# Fitting an antibody to the acidic face of acyl carrier protein

A helix crowded with carboxylates is an awkward thing to bind. Its acidic side chains are comfortable in water, and a binder that covers them must repay the lost hydration while also fitting the hydrophobic residues between them. That is the problem posed by this site on acyl carrier protein (ACP) from Mycoplasmatota.

Target sequence: MENVKAKIIENFTRLARKKVVETDVVKDLKIDSLDLAEIIVLAEEEFNISISDQELMQIVTVQDVVDLVLSKV

The binder is an antibody Fv, with starting sequences VH: EVKLVESGGGLVQPGGSLRLACATSGFKFNKYSMSWVRQPPGKALEWLGFIRDEADGETTEYSASVKGRFTISRDNSQSSLYLQMNTLRAEDSATYYCARISKGPLTIFRYWGQGTLVTVSA VL: DIVMTQSPSSLAVSAGEKVTMNCKSSQSVFNSDWKRNFLAWYQQKPGQSPKLLIYWASNQYSGVPDRFTGSGSGTDFALTISSVQAEDLAVYYCKQSYILHTFGGGTKLEIK

Modelled complex:
């Protein structure tokens, strides 16, 4: 069984270069737009989902990304 | 679940033509670029070409080995990919795979069909 | 036109041994816009379709065992299996995706 939350936190941690928790606000992690795009594209491919621009605009926290992915799997 | 199923392989004489199909399901086909790859028995994988997704105009690119003889097309309403092969030669004998190309900069072939065998023999 | 050269063409090892196989491209496959090497590794077991192992030279795809690691940059790349298992019997292919797509000639791994 894959752990969606753990994988997403792992990717944010790798790119932010610091410990990340699900309550962190994504914009406060200071990762660039290339890194954020990587996280989204990886989630789409790894979990076989599609994330719309409208859905992306609703993301505030790391948990919001986790919840969005879980809603589509 | 994502599924890709090739069909249309078989025995054909040199100089003949054959059309392969790749039926897809489990994903939004029009959102993905698609590729054909072949493998002669006991030999290496060979990339043949791809067709871009609907948003990028469904344009095609080909390897030098098949350009001018093979044509890739798609029917987004039937979620199907096609390979038209003309002027077939013995060296075109291979298992032919379709593969889905990942979005963005990943450029990986995550999902493959099982392959369909084409044999070009007199 | 990017040519991909893999070495060795085949090898046989005992279970538990470490193996390294190499892939060399005729030109750099580093994409400066994405700051990534567009190089992937695929495993093909007998009678099966290829399976993705590694993307962007060193990133392990989801579900791939930790014993598979990719390394290298620019033109020189390697796949390492830290402790070979019986189920690793396969042909391994590198593929560049910087300019169109090109597979290497493959490395056949056999388990004694």
């Amino acid at each position: 069984m894959e752990n969606v939350k753990a994988k997403i936190i792992e990717n944010f941690t790798r790119l932010a270069r610091k410990k990340v928790v699900e309550t962190d606000v994504v914009k406060d992690l200071k990762i660039d737009s290339l890194d954020l795009a990587e996280i989204i594209v990886l989630a789409e491919e790894e979990f076989n989902i599609s994330i719309s621009d409208q859905e992306l605009m609703q993301i505030v926290t790391v948990q919001d990304v986790v919840d969005l992915v879980l809603s589509k799997v | 679940e994502v599924k890709l199923v090739e069909s249309g392989g078989g025995l054909v004489q040199p100089g003949g033509s054959l059309r392969l199909a790749c039926a897809t399901s489990g994903f939004k086909f029009n959102k993905y670029s698609m590729s054909w790859v072949r493998q002669p028995p006991g030999k290496a994988l060979e990339w043949l070409g791809f067709i871009r997704d609907e948003a990028d105009g469904e344009t095609t690119e080909y390897s030098a080995s098949v350009k001018g003889r093979f044509t890739i097309s798609r029917d987004n309403s039937q979620s199907s990919l096609y390979l038209q092969m003309n002027t077939l030669r013995a060296e075109d004998s291979a298992t032919y795979y379709c593969a889905r190309i990942s979005k963005g900069p990943l450029t990986i072939f995550r999902y493959w069909g099982q392959g369909t065998l084409v044999t070009v023999s007199a | 036109d990017i040519v991909m050269t893999q070495s060795p063409s085949s090898l046989a090892v005992s279970a538990g041994e470490k193996v390294t196989m190499n892939c060399k491209s005729s030109q750099s496959v580093f994409n400066s816009d994405w700051k990534r090497n567009f190089l992937a590794w695929y495993q093909q077991k007998p009678g099966q379709s290829p399976k993705l192992l590694i993307y962007w030279a060193s990133n392990q795809y989801s579900g791939v065992p930790d014993r598979f690691t990719g390394s290298g940059s620019g033109t020189d790349f390697a796949l390492t299996i830290s402790s070979v298992q019986a189920e690793d019997l396969a042909v391994y292919y590198c593929k560049q995706s910087y300019i169109l797509h090109t597979f290497g000639g493959g490395t056949k791994l056999e388990i004694k």

Every structure here is computed, and every effect comes from comparing predicted interfaces, not from measurement. Binder residues carry the prefix H: or L: for the heavy or light chain, while unprefixed residues belong to ACP. Numbering runs sequentially along each chain, not by an antibody scheme. Each round makes a change to the template, meaning the best design so far, and is judged against it.

## The light-chain contacts and the base of CDR-H3

Round 1 makes the change L:W34N in CDR-L1, where the tryptophan rests against Leu34 and Ala37. Relative to the template, the variant is predicted to bind about the same, and it is not kept. The asparagine only grazes Leu34. Elsewhere, L:Arg36 loses its salt bridge to Glu38 and H:Arg110 leaves Glu45, while H:Val2 meets Asn48, H:Leu106 meets Glu38, and H:Tyr111 hydrogen-bonds to the Glu45 backbone. These gains may offset the losses, so the large ring appears dispensable.

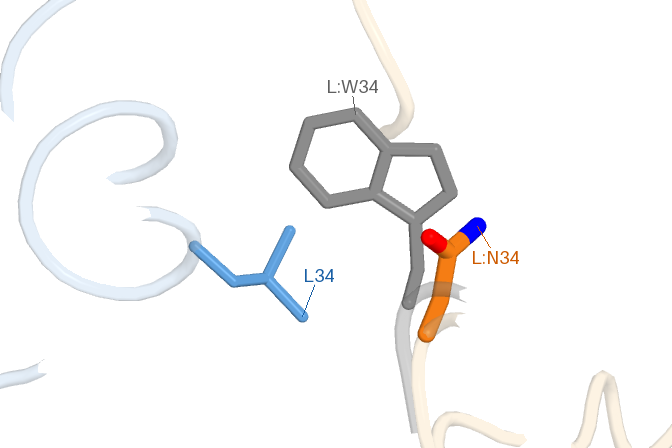
L:W34N beside Leu34, with the old binder laid onto the new pose and, as in all close-ups, the old side chain gray, the new one orange and target residues blue. Dashes in these pictures mark polar contacts in a single prediction; the description keeps to bonds found in a majority of the models.

Round 2 tries L:N59T in CDR-L2, where the asparagine lightly brushes Arg14 and Glu38. The variant shows poorer predicted binding and is dropped. It has no reliable pose from which to read contacts. Threonine branches close to the backbone and lacks the amide, which might disturb the loop, but such faint original contacts do not explain the loss.

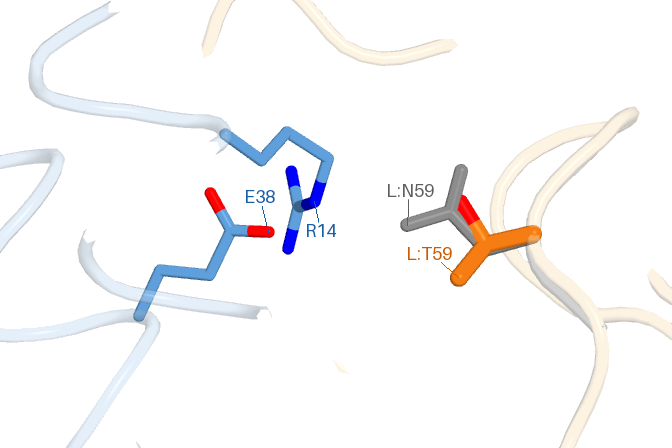
L:N59T near Arg14 and Glu38, with the variant laid onto the template's pose.

Round 3 brings H:R100Y to the base of CDR-H3. This arginine forms a salt bridge with Glu45 and a hydrogen bond with Asn48. Predicted affinity is compromised, so the arginine stays. The variant cannot be placed on ACP with confidence. Tyrosine can donate a hydrogen bond but carries no positive charge, and it probably leaves the Glu45 carboxylate less well compensated.

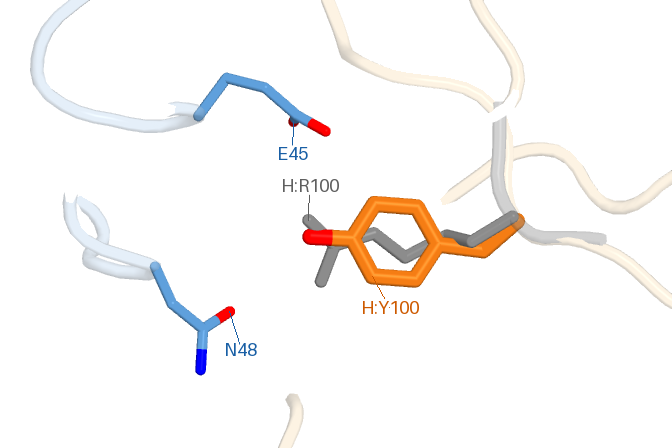
H:R100Y near Glu45 and Asn48, with the variant laid onto the template's pose.

Round 4 tests L:Y55K, at a framework tyrosine that lies against Leu42. The variant probably binds worse than the template, according to the prediction, and is set aside. Again no dependable pose emerges. A lysine might seem natural against an acidic protein, but the immediate partner here is a leucine, which a broad ring probably covers better than a flexible, charged chain does.

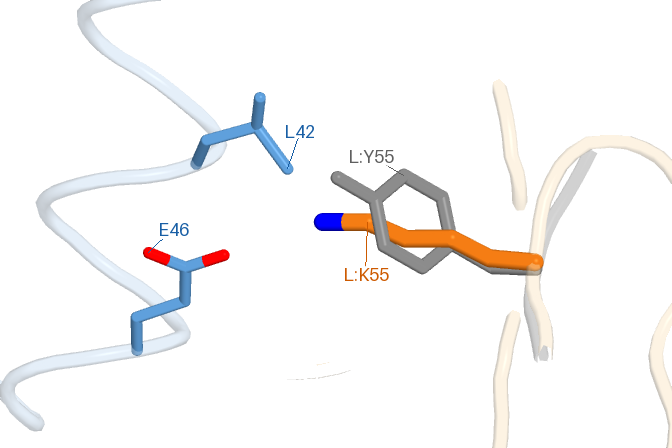
L:Y55K near Leu42 and Glu46, with the variant laid onto the template's pose.

Round 5 makes H:R110K in CDR-H3, where the arginine leans on Glu45. The variant shows essentially unchanged binding in the model, and the template stands. Lysine leans on Glu45 in the same way. In this setting, either long, positive side chain seems adequate.

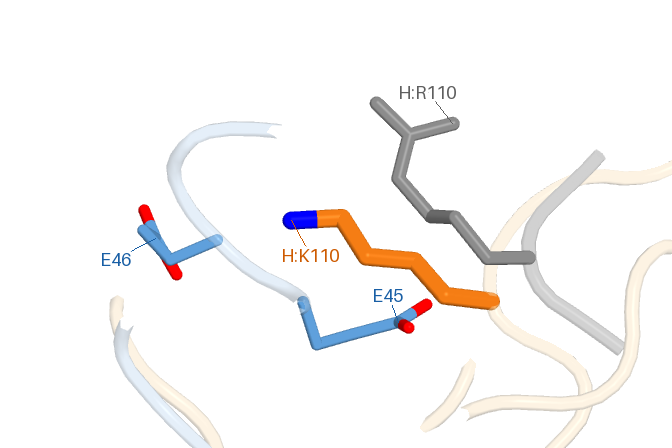
H:R110K beside Glu45 and Glu46.

Round 6 moves one residue along with H:Y111M, replacing a tyrosine in only marginal contact with Glu45 and Asn48. Predicted affinity is greatly improved, and this variant becomes the template. The methionine itself hardly reaches Glu45. The gains are in other residues: H:Arg110 now forms a salt bridge with Glu45 and a hydrogen bond with Asn48, and H:Val2 settles against Asn48. A plausible reading is that trading a rigid ring for a flexible chain lets the neighboring arginine take up a better position.

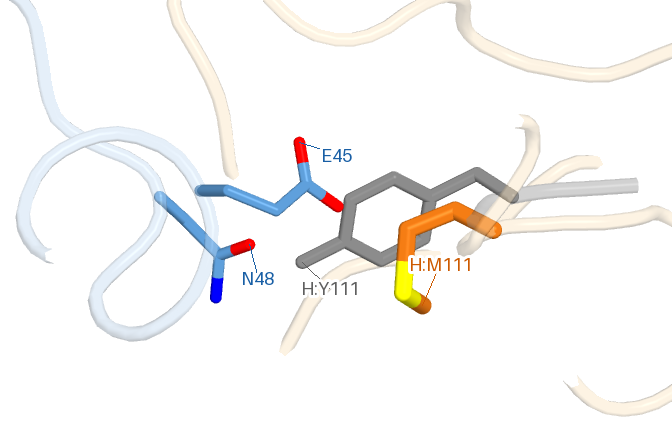
H:Y111M near Glu45 and Asn48.

## Light-chain aromatics and the middle of CDR-H3

Round 7 tries L:Y61F in CDR-L2. The tyrosine lies against Glu45 and hydrogen-bonds to Glu46. Relative to the template, the variant is predicted to bind far worse, and it is discarded. Phenylalanine keeps the contact with Glu45 but has no hydroxyl to offer Glu46. The likely cost is a wholly nonpolar ring left among carboxylates that need polar partners.

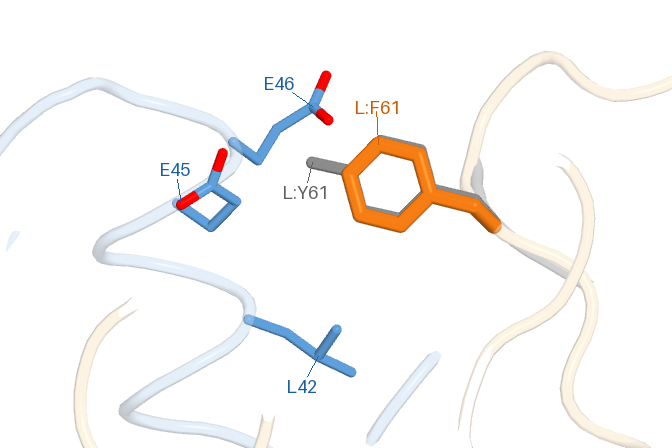
L:Y61F with Leu42, Glu45 and Glu46.

Round 8 tests H:K103S in CDR-H3, where the lysine hydrogen-bonds to Ser50 in the loop following the acidic helix. The variant shows poorer computed binding and is not carried forward. Serine finds a hydrogen bond of its own, to Glu44. That apparently cannot replace the reach and positive charge of lysine near an acidic surface.

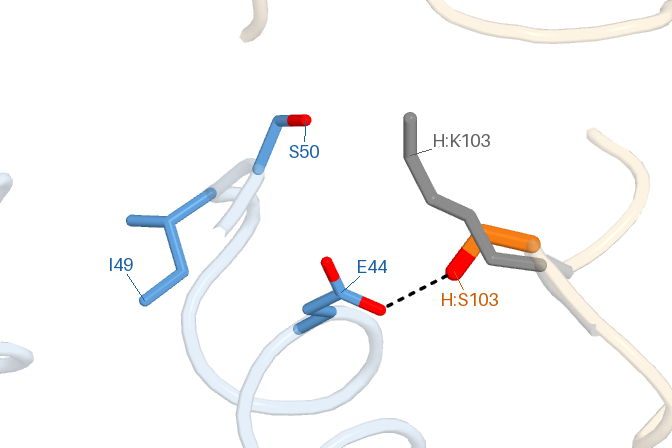
H:K103S with Glu44, Ile49 and Ser50.

Round 9 makes L:Y61W, again replacing the tyrosine that touches Glu45 and bonds to Glu46. Predicted affinity is about unaltered, and the tyrosine is retained. Tryptophan spreads across Leu42, Glu45 and Glu46, though without the hydrogen bond, and H:Arg110 loses its bond to Asn48. Broader coverage may make up the difference, and the indole is somewhat more polar than a phenyl ring. The bond to Glu46 therefore seems to be just one way of satisfying this position.

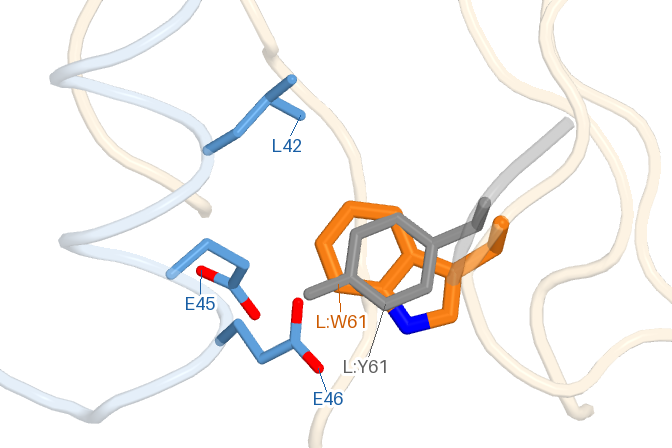
L:Y61W with Leu42, Glu45 and Glu46.

Round 10 replaces the same tyrosine, with its contacts to Glu45 and Glu46, through L:Y61S. The variant is expected to bind far worse than the template and is dropped. Its pose is too uncertain to interpret. Serine keeps a hydroxyl but lacks the ring that would carry it to the target. Taken together, the substitutions here suggest a need for a large aromatic side chain with some polar character.

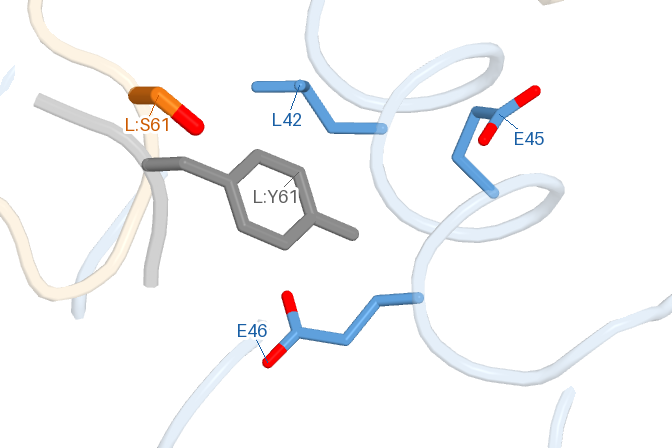
L:Y61S with Leu42, Glu45 and Glu46.

Round 11 tries L:F38S in CDR-L1, at a phenylalanine with no consistent contact with ACP. The variant shows much poorer predicted binding, so the phenylalanine stays. No trustworthy pose is found, and direct contacts cannot account for the result. The ring may support the surrounding binder loops, holding other residues where they can meet the target.

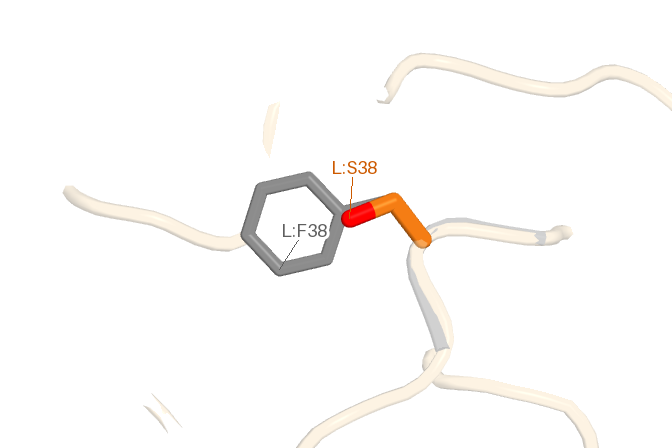
L:F38S, with the variant laid onto the template's pose and no target residue close enough to be drawn.

## The heavy-chain loops opposite Glu44 and Glu45

Round 12 makes H:S102V in CDR-H3, where the serine sits against Glu45. Predicted affinity is compromised, and the template is unchanged. Valine still touches Glu45, and L:Tyr55 gains contact with Glu38. However, H:Arg110 loses its hydrogen bond to Asn48, L:Lys35 parts from Leu34, and the salt bridge from L:Arg36 to Glu38 breaks. Such scattered effects suggest that the bulkier, branched side chain nudges the whole interface out of place.

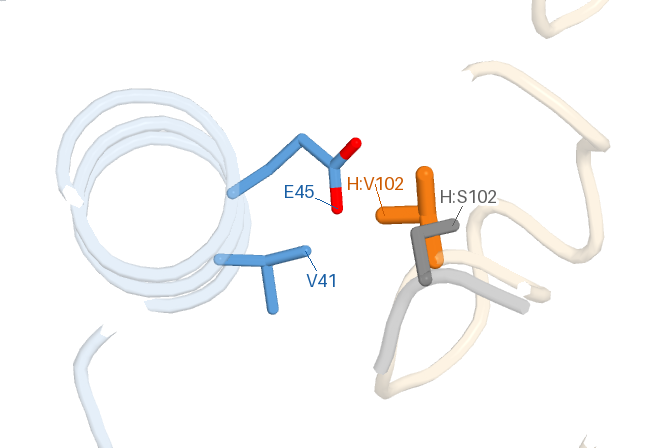
H:S102V beside Val41 and Glu45.

Round 13 tests H:Y32R in CDR-H1, where the tyrosine hydrogen-bonds to the backbone of Ile49. Relative to the template, the variant is predicted to bind better, and it takes over as template, carrying H:Y111M with it. Arginine keeps the Ile49 bond, adds one to the Glu44 backbone, and forms a salt bridge with Glu45. H:Lys103 trades its bond with Ser50 for a salt bridge with Glu44, while L:Arg36 lets go of Glu38. The guanidinium group probably suits this spot because it can serve backbone carbonyls and a carboxylate at once.

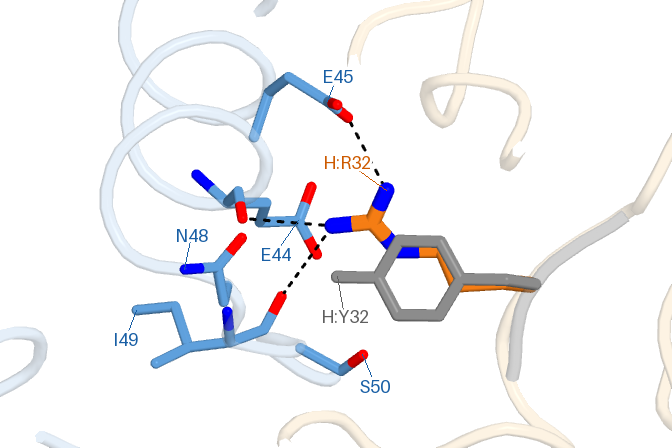
H:Y32R with Glu44, Glu45, Asn48, Ile49 and Ser50.

Round 14 tries H:K103R, at the lysine that now lies along Glu44 and pairs with its charge. The variant shows better predicted binding and becomes the template. Arginine preserves both interactions with Glu44, adds a salt bridge to Asp53, and hydrogen-bonds to the Ile51 backbone. H:Leu106 and L:Tyr55 gain contact with Glu38, although H:Arg100 loses a bond to the Glu45 backbone and L:Tyr61 loses its bond to Glu46. The order of serine, lysine and arginine at this position suggests that reach and positive charge both help, with arginine's broad tip spanning acids that lysine does not join.

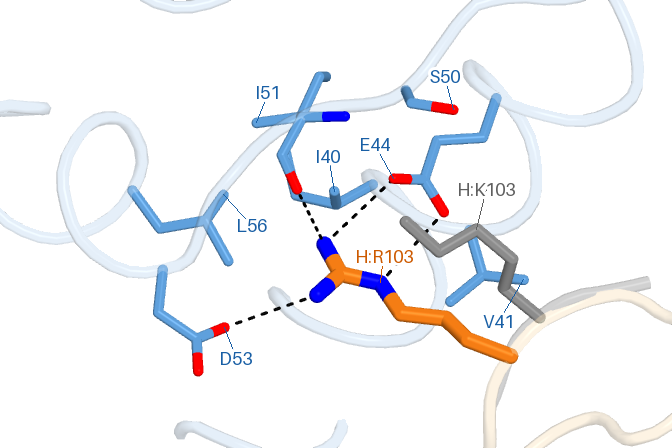
H:K103R with Glu44, Ile51, Asp53 and neighboring target residues.

Round 15 applies H:R100Y to the current template, in which the arginine still pairs with Glu45 and bonds to Asn48. Predicted affinity is severely compromised, and the change is rejected. As in round 3, the variant has no convincing pose. The other arginines around Glu45 apparently cannot stand in for this one, which suggests that placement matters as well as total charge.

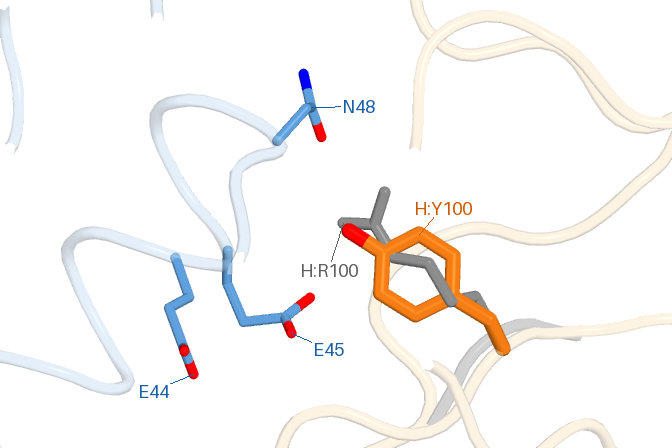
H:R100Y near Glu44, Glu45 and Asn48, with the variant laid onto the template's pose.

Round 16 makes H:S102R, at the serine lying against Glu45. The variant is predicted to bind far worse than the template and is not kept. Its placement on ACP is uncertain, so any explanation is tentative. Both valine and arginine do worse than serine here, pointing to a shortage of room, and a further positive charge may also be repelled by the arginines nearby.

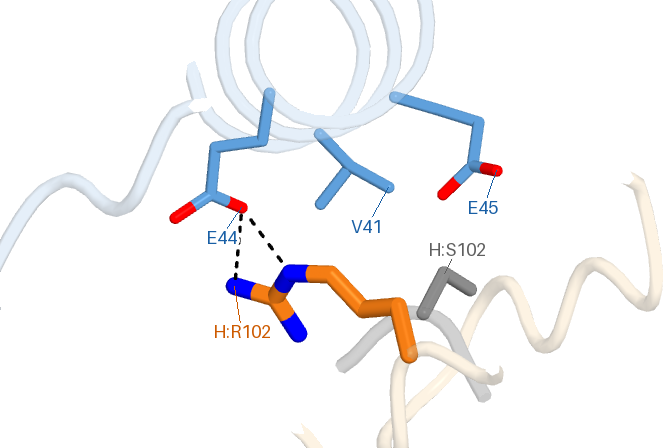
H:S102R near Val41, Glu44 and Glu45.

## What this face of ACP asks of a binder

The best design overall is H:Y32R/H:K103R/H:Y111M. It has a confidently modelled interface and is predicted to bind far better than the starting antibody.

Final sequences: VH: EVKLVESGGGLVQPGGSLRLACATSGFKFNKRSMSWVRQPPGKALEWLGFIRDEADGETTEYSASVKGRFTISRDNSQSSLYLQMNTLRAEDSATYYCARISRGPLTIFRMWGQGTLVTVSA VL: DIVMTQSPSSLAVSAGEKVTMNCKSSQSVFNSDWKRNFLAWYQQKPGQSPKLLIYWASNQYSGVPDRFTGSGSGTDFALTISSVQAEDLAVYYCKQSYILHTFGGGTKLEIK

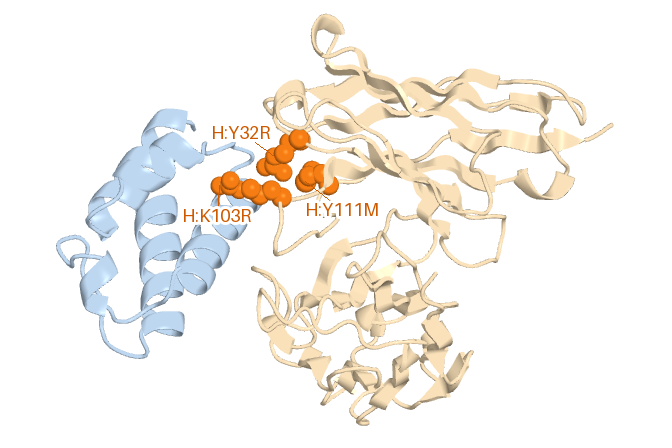
The whole final complex, with the target pale blue, the binder pale orange and the side chains that differ from the start shown as orange spheres.

The predictions favor well-placed arginines around the end of the acidic helix and the loop beyond it. H:Arg32 and H:Arg100 pair with Glu45, H:Arg110 bonds to its backbone, and H:Arg103 links Glu44 to Asp53. Between them, these residues also bond to Asn48 and the backbone of Ile49 and Ile51. Beside this cluster, the predictions favor a small serine at H:102 and a flexible methionine at H:111.

Along the helix, H:Leu106 covers Val41 and Leu42, and the predictions favor keeping rings at L:55 and L:61, with tyrosine or tryptophan at the latter. They also favor retaining L:Asn59, which hydrogen-bonds to Glu38 in the final model, and L:Phe38, which may act as an internal support. The tryptophan at L:34, near Leu34, appears more negotiable.

The changes to avoid, on these predictions, are removing the charge at H:100 or H:103, enlarging H:102, putting phenylalanine or serine at L:61, and stripping the ring from L:38 or L:55. Positive charge is favored where it has room and can reach a carboxylate or backbone carbonyl, and the target's overall acidity is not reason enough to add it elsewhere.